Engineer: The target is a PRC-barrel domain-containing protein from an unclassified Bdellovibrio.

Target sequence: MKLTSVAASLMISLFCLSAQAGKPTLICLFTDPTIRMVVLAKGEKIGQVGDMVTYEHYTTPGVMGYVTESFIKDGALSMKVSDIAEDDVILEVAFGKPGRDENTGRTYENAGLLKTAKDQVIVYGGCDLVP

Starting antibody Fv, with VH and VL each numbered sequentially: VH: EVQLVESGGGLVQPGGSLRLSCAASGYTFTSYDINWVRQAPGKGLEWVGRIYPKSGDTQYSGKFKGRFTISADTSKNTAYLQMNSLRAEDTAVYYCARLRRRDTLTLDVWGQGTLVTVSS VL: DIQMTQSPSSLSASVGDRVTITCRSSQSIEFAFFGSFLEWYQQKPGKAPKLLIYKASSLQSGVPSRFSGSGSGTDFTLTISSLQPEDFATYYCFQHYFDSRTFGQGTKVEIK

Predicted structure:
Amino acid sequence: MKLTSVAASLMISLFCLSAQAGKPTLICLFTDPTIRMVVLAKGEKIGQVGDMVTYEHYTTPGVMGYVTESFIKDGALSMKVSDIAEDDVILEVAFGKPGRDENTGRTYENAGLLKTAKDQVIVYGGCDLVP
Amino acid sequence: EVQLVESGGGLVQPGGSLRLSCAASGYTFTSYDINWVRQAPGKGLEWVGRIYPKSGDTQYSGKFKGRFTISADTSKNTAYLQMNSLRAEDTAVYYCARLRRRDTLTLDVWGQGTLVTVSS
Amino acid sequence: DIQMTQSPSSLSASVGDRVTITCRSSQSIEFAFFGSFLEWYQQKPGKAPKLLIYKASSLQSGVPSRFSGSGSGTDFTLTISSLQPEDFATYYCFQHYFDSRTFGQGTKVEIK
Repeated sequence: MKLTSVAASLMISLFCLSAQAGKPTLICLFTDPTIRMVVLAKGEKIGQVGDMVTYEHYTTPGVMGYVTESFIKDGALSMKVSDIAEDDVILEVAFGKPGRDENTGRTYENAGLLKTAKDQVIVYGGCDLVP
Repeated sequence: EVQLVESGGGLVQPGGSLRLSCAASGYTFTSYDINWVRQAPGKGLEWVGRIYPKSGDTQYSGKFKGRFTISADTSKNTAYLQMNSLRAEDTAVYYCARLRRRDTLTLDVWGQGTLVTVSS
Repeated sequence: DIQMTQSPSSLSASVGDRVTITCRSSQSIEFAFFGSFLEWYQQKPGKAPKLLIYKASSLQSGVPSRFSGSGSGTDFTLTISSLQPEDFATYYCFQHYFDSRTFGQGTKVEIK
């Protein structure tokens, strides 16, 4: 009885620890046009090739795409995201540099630069990393 | 067809105030930043600050912190540069310029400039 | 803030000469996929600046093809392949990197 009870409790605890192994999420906001992007890590690191990306324009249902190119240098994460539009969406994130949406003045943990899907407008904004 | 026209320059004494205007026409005023750039006589160009007229958001070069205020009146398609506590070194031609955001970030349209002279 | 240093401060040249002007930033202004938002402006006395080059190397519409831009990261170059009488002016670089916006000090191109 004690062995089966302890083994079940240990297996539940290990499973809970494994299930809680964080997959980070990057949430980015830009305005005019209003764009919300969410990068969903497949593993422990954000912004890897194959990560799923949601792209939501203001009044339009969100579109799913994927990171197809990724580059990290000097604390900056740069991503090309395919399958949102005919041309790639480009998102660059400078971690540790406070971001500012130059259209609203709103601030974020990390600075963001976006080339939007259809209109190809370049806009500054910001991103927050959720571990 | 897209035009920016500055006005309000003139002679002012040190410590005085002056408001410059940048009247815009030929485009959707609220959709583009207006930047202020100055040039002292015989000197180079110097970025002063910007406004996004739709939101009223502003940003300034640290050099002008606290003395200059940028605003916009969207009903008049006009941006303003309020200059206070003026000094002799603020003598310059003041330009406004529009920021293009499609495909690039660039100051694509400039006004003709307005001269501000700060002298006793 | 990001400083932009132009070289030379002035030069004298003849019509038909090849002219090269450089601009150096105090830190990289390169985005991995956007490139660099570096512009070149021409200014004649008493006139507003006129855009020549954007994104370091893209020629603005209506600008003669004798103007070209190159460079990346921290080092940028404006080239006039065959100087014309109307090209005697002062040239400025300008950068837009996140919240930083800075002009170079200018390069005056004079008739020799």

Analyst: All structures and effects on binding described here are computed predictions, not measurements.

Engineer: What does the first mutant, VH Asp103Glu, do?

Analyst: Predicted binding is about the same, so the starting design remains the current lead. Both residues form a backbone-to-backbone hydrogen bond with target Gln120, which probably explains why side-chain length matters little.

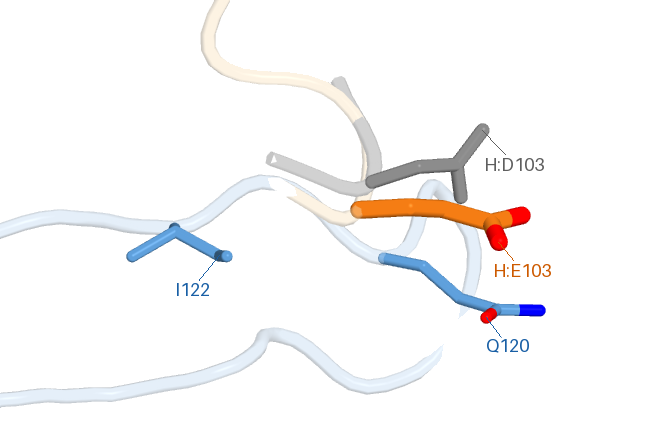
VH Asp103Glu beside target Gln120 and Ile122, with the old side chain gray, the new one orange and target residues blue. Only one of the repeated predictions is pictured each time, with dashes for its possible hydrogen bonds; the text goes by what most predictions agree on, which may be fewer bonds.

Engineer: How about VH Tyr52Arg with VL Phe31Lys?

Analyst: The pair is predicted to weaken binding greatly. The tyrosine hydrogen-bonds to target Asp32 and rests against Asn103, while the phenylalanine lies against target Glu92 and Leu113. Swapping these rings for flexible, positive side chains may spoil that fit, but the mutant cannot be placed reliably, and neither replacement can be singled out.

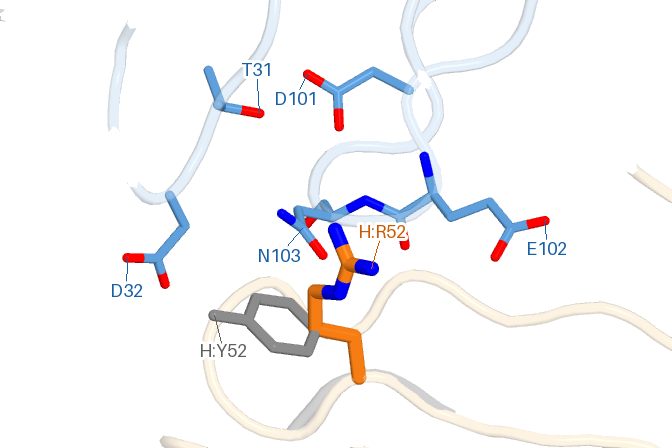
VH Tyr52Arg, overlaid on the earlier pose, near target Asp32 and Asn103.

Engineer: And VL Phe31His alone?

Analyst: Predicted binding is far weaker. There is no dependable model of the new contacts. Histidine keeps a ring but is more polar, so it plausibly makes a poorer partner for the hydrophobic target Leu113.

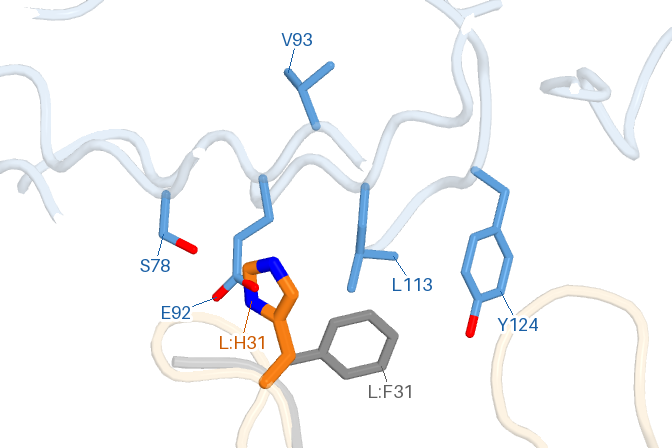
VL Phe31His, overlaid on the earlier pose, near target Glu92 and Leu113.

Engineer: What happens with VH Asp33Asn and VL Phe98Asp?

Analyst: Together they sharply weaken predicted binding and leave the pose uncertain. The VH replacement removes a negative charge close to target Glu102, which in principle eases repulsion. However, VL Phe98 sits among target Ala94, Lys97, Ala111 and Tyr124, and burying an aspartate there could be costly despite the lysine. That is an inference, since the replacements come together.

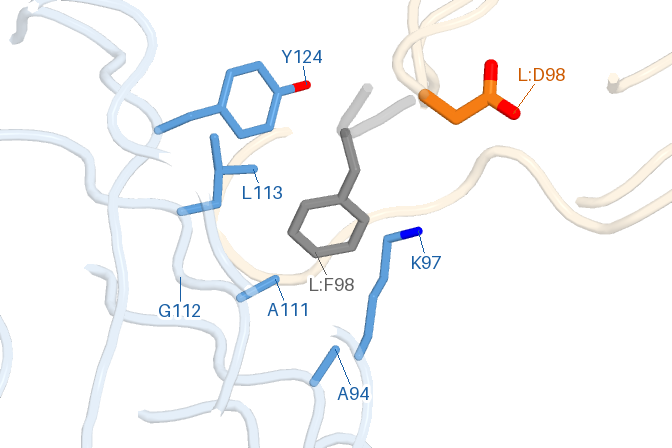
VL Phe98Asp, overlaid on the earlier pose, among target Ala94, Lys97, Ala111 and Tyr124.

Engineer: What about VL Phe98Tyr?

Analyst: It is predicted to strengthen binding, and this mutant becomes the current lead. Tyrosine keeps the ring against target Lys97, Ala111 and Tyr124, and its backbone still hydrogen-bonds to Tyr124. Contact with target Ala94 drops away, as does the salt bridge from VL Asp99 to target Lys97. The added hydroxyl may suit this partly polar site, but the contacts do not explain the gain.

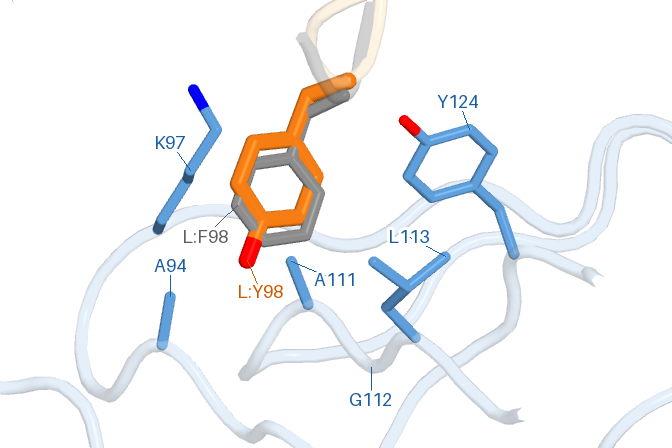
VL Phe98Tyr among target Ala94, Lys97, Ala111 and Tyr124.

Engineer: How does VH Thr104Ser with VL Phe34Leu compare?

Analyst: Predicted binding is stronger, so both replacements join VL Tyr98 in the current lead. VH residue 104 only grazes target Ile122, before and after. VL Leu34 keeps the phenylalanine's contacts with target Ile90, Leu113 and Lys115 but gives up Leu114 and Ile122.

Nearby, VL Phe37 now reaches target Leu113, and the backbones of VL Phe33 and VL His96 gain hydrogen bonds to target Glu92 and Tyr124, respectively. A smaller hydrophobic residue may let the loops settle more closely, though the serine could also contribute.

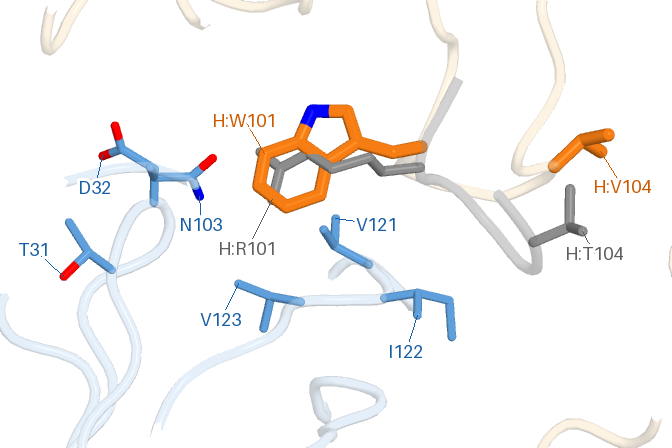
VH Arg101Trp and VH Thr104Val, overlaid on the earlier pose, near target Asp32, Val121 and Ile122.

Engineer: One mutant comes just before that pair, when the current lead carries only VL Phe98Tyr. How does VH Arg101Trp with VH Thr104Val fare against that design?

Analyst: Predicted binding is much weaker, and neither replacement is kept. VH Arg101 hydrogen-bonds to the backbone of target Asp32, leans on Val121 and pairs backbone to backbone with Ile122, whereas VH Thr104 makes only glancing contact. A rigid tryptophan failing to stand in for arginine seems the likelier cause, but the new arrangement is uncertain and neither change is isolated. The design carried onward is the subsequent one, with VH Ser104 and VL Leu34.

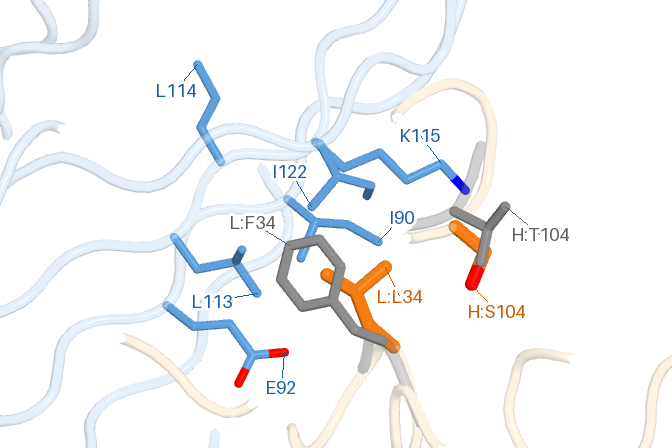
VL Phe34Leu and VH Thr104Ser near target Ile90, Leu113, Lys115 and Ile122.

Engineer: From there, what do VL Ala32Ser and VL Leu34Trp do?

Analyst: They are predicted to weaken binding severely. In the current lead, the alanine touches target Phe71 and its backbone hydrogen-bonds to Glu92, while the leucine fits against target Ile90, Leu113 and Lys115. Serine adds polarity beside a ring, and tryptophan may crowd its neighbours. Without a trustworthy pose, either remains a possible cause.

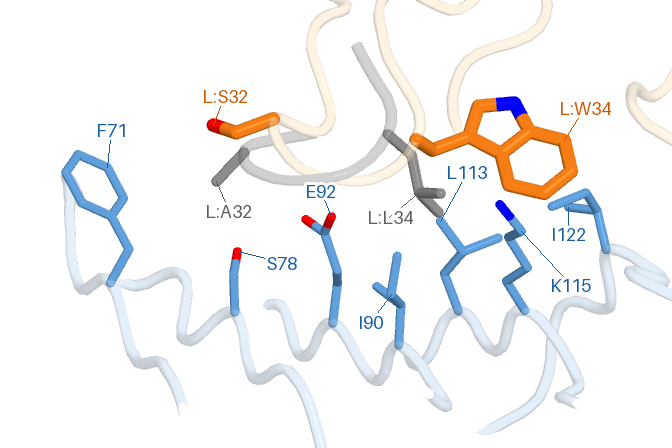
VL Leu34Trp and VL Ala32Ser, overlaid on the earlier pose, near target Phe71, Ile90 and Leu113.

Engineer: And VL Tyr97Arg with VL Tyr98Leu?

Analyst: Predicted binding falls steeply. VL residue 97 just brushes target Tyr124 in either form. VL Tyr98 now spans target Ala94, Lys97, Ala111, Gly112, Leu113 and Tyr124, and leucine loses Ala94, Gly112 and Leu113. Its backbone hydrogen bond survives, and VH Arg101 gains one to target Ile122, but these apparently cannot compensate. The lost ring is the likelier problem, although the added charge may matter.

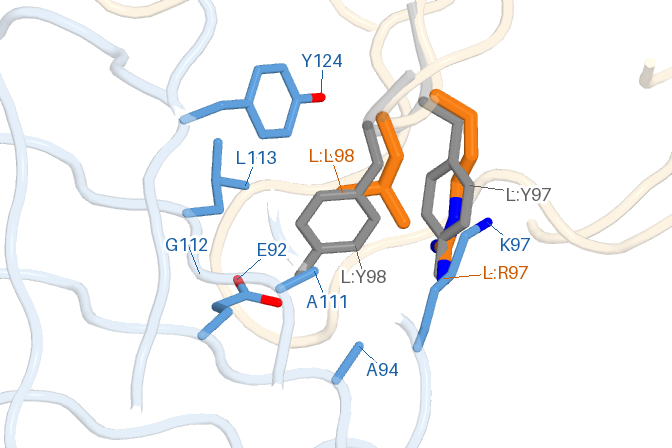
VL Tyr98Leu and VL Tyr97Arg near target Ala94, Lys97, Leu113 and Tyr124.

Engineer: What is the effect of VL Phe31Ala?

Analyst: Predicted binding is weaker. Alanine loses target Leu113 and scarcely reaches Glu92. VL Phe33 also loses its hydrogen bond to target Glu92, and VL Phe37 its contact with target Ile122, suggesting that the ring supports the surrounding loop. A new salt bridge from VH Arg50 to target Glu102 and a hydrogen bond from VL Tyr98 to target Glu92 seem insufficient in return.

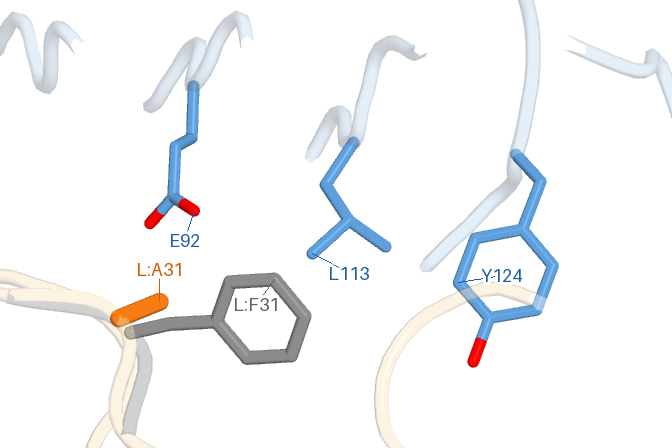
VL Phe31Ala near target Glu92, Leu113 and Tyr124.

Engineer: What about VL Tyr98Phe, restoring the starting residue?

Analyst: That is predicted to weaken binding greatly. Phenylalanine picks up target Glu92 and Val93 but loses both its packing and its hydrogen bond with Tyr124. VL His96 loses its own bond to that tyrosine, VL Ala32 its bond to target Glu92, and VL Leu34 its contact with target Leu113. VH Arg101 again gains a bond to target Ile122. Since only a hydroxyl is removed, that group may help position the ring and nearby loops.

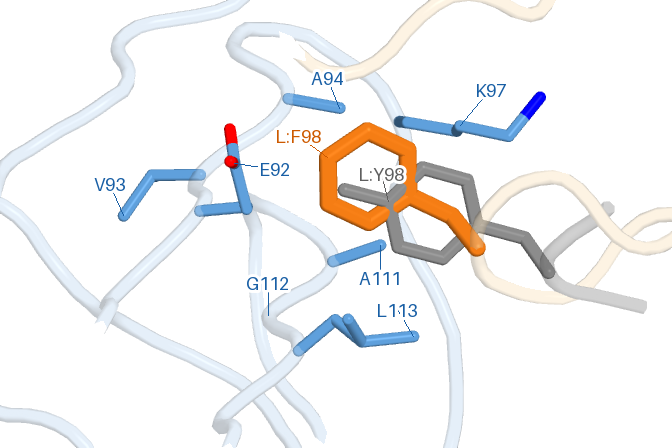
VL Tyr98Phe among target Glu92, Val93, Ala94 and Leu113.

Engineer: How does VL Leu34Pro fare?

Analyst: Predicted binding is far weaker, with no reliable placement. Proline has less reach toward target Ile90, Leu113 and Lys115, and it restricts the backbone, so it may distort the loop as well.

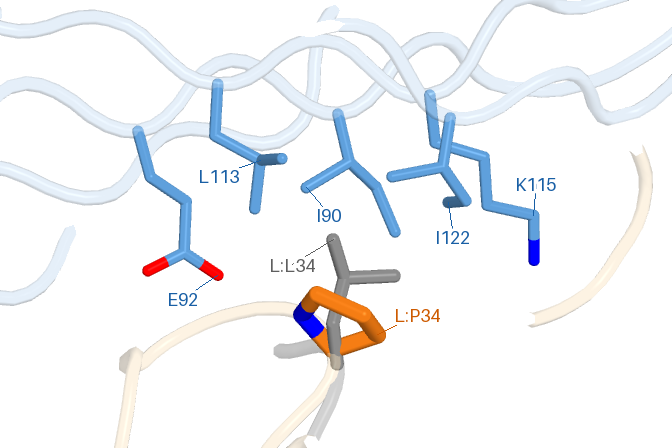
VL Leu34Pro, overlaid on the earlier pose, near target Ile90, Leu113 and Lys115.

Engineer: And VH Gln59Tyr with VL Tyr98His?

Analyst: This mutant shows a large drop in predicted binding, and its contacts are uncertain. The glutamine only skims target Glu102, while VL Tyr98 covers a broad patch. Histidine may be too small and polar for that patch, though the bulkier VH residue could also interfere.

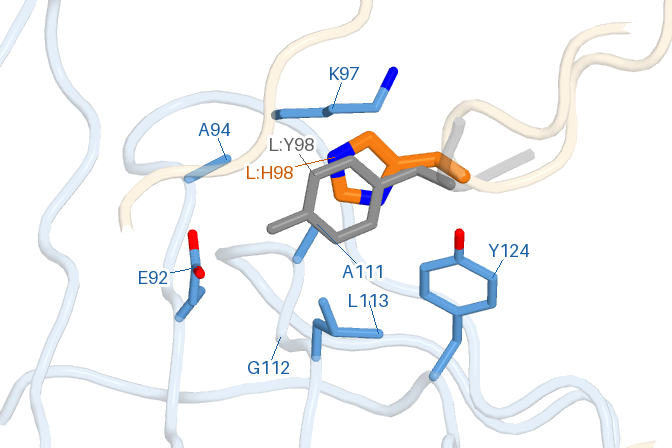
VL Tyr98His, overlaid on the earlier pose, near target Lys97, Ala111 and Tyr124.

Engineer: What comes of VL Phe37Arg with VL Arg101Ser?

Analyst: Binding is predicted to be much weaker. The replacements remove a ring lying against target Leu113 and Ile122 and the charge behind a salt bridge to target Glu102. Either loss could matter, and no dependable pose shows what replaces them.

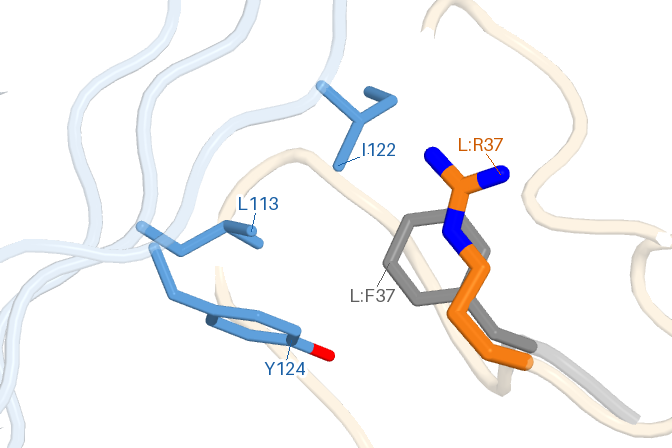
VL Phe37Arg, overlaid on the earlier pose, near target Leu113, Ile122 and Tyr124.

Engineer: What does VH Lys54Gln do?

Analyst: Predicted binding is essentially unchanged, and the current lead stays. The salt bridge to target Asp32 gives way to a faint contact, suggesting that this charge pair contributes little.

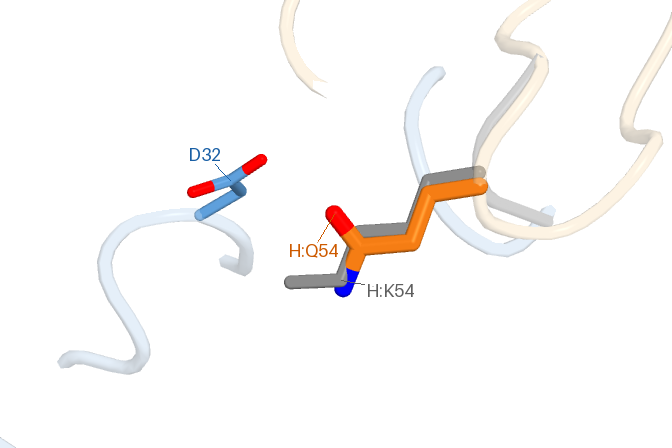
VH Lys54Gln beside target Asp32.

Engineer: Which design is best overall?

Analyst: The one carrying VH Thr104Ser, VL Phe34Leu and VL Phe98Tyr. Its predicted binding is far stronger than the starting design's, and its interface is modelled with confidence.

Its sequence is: VH: EVQLVESGGGLVQPGGSLRLSCAASGYTFTSYDINWVRQAPGKGLEWVGRIYPKSGDTQYSGKFKGRFTISADTSKNTAYLQMNSLRAEDTAVYYCARLRRRDSLTLDVWGQGTLVTVSS VL: DIQMTQSPSSLSASVGDRVTITCRSSQSIEFAFLGSFLEWYQQKPGKAPKLLIYKASSLQSGVPSRFSGSGSGTDFTLTISSLQPEDFATYYCFQHYYDSRTFGQGTKVEIK

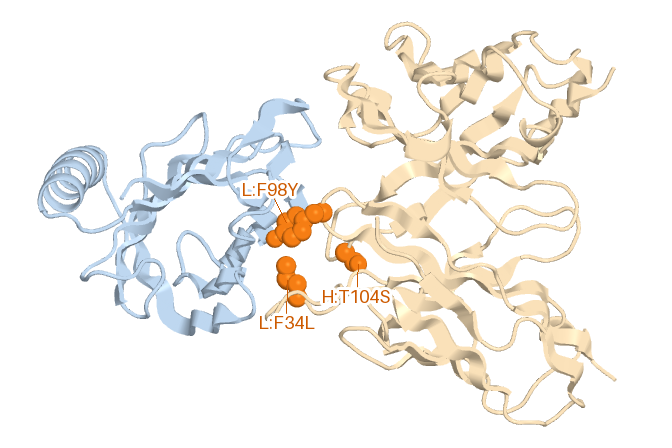
The final complex, with the target pale blue, the binder pale orange and side chains that differ from the start as orange spheres.

Engineer: What does this target want from a binder?

Analyst: The predictions favor hydrophobic cover over the target strands bearing Ile90, Leu113, Ile122 and Tyr124. That means tyrosine at VL 98, phenylalanine at VL 31 and, on evidence from paired replacements, leucine at VL 34 and phenylalanine at VL 37. VL Phe33 also packs broadly but is never varied.

Around that patch, the modelled interface uses polar partners: VH Tyr52 and VH Arg101 for target Asp32, VH Asp57 for target Arg100, and VL Arg101 for target Glu102. VH 54 tolerates glutamine, and VH 103 glutamate. The predictions argue against polar or tiny residues at VL 31, proline and possibly tryptophan at VL 34, and losing either the ring or the hydroxyl at VL 98. New charges in the hydrophobic patch are probably best avoided too.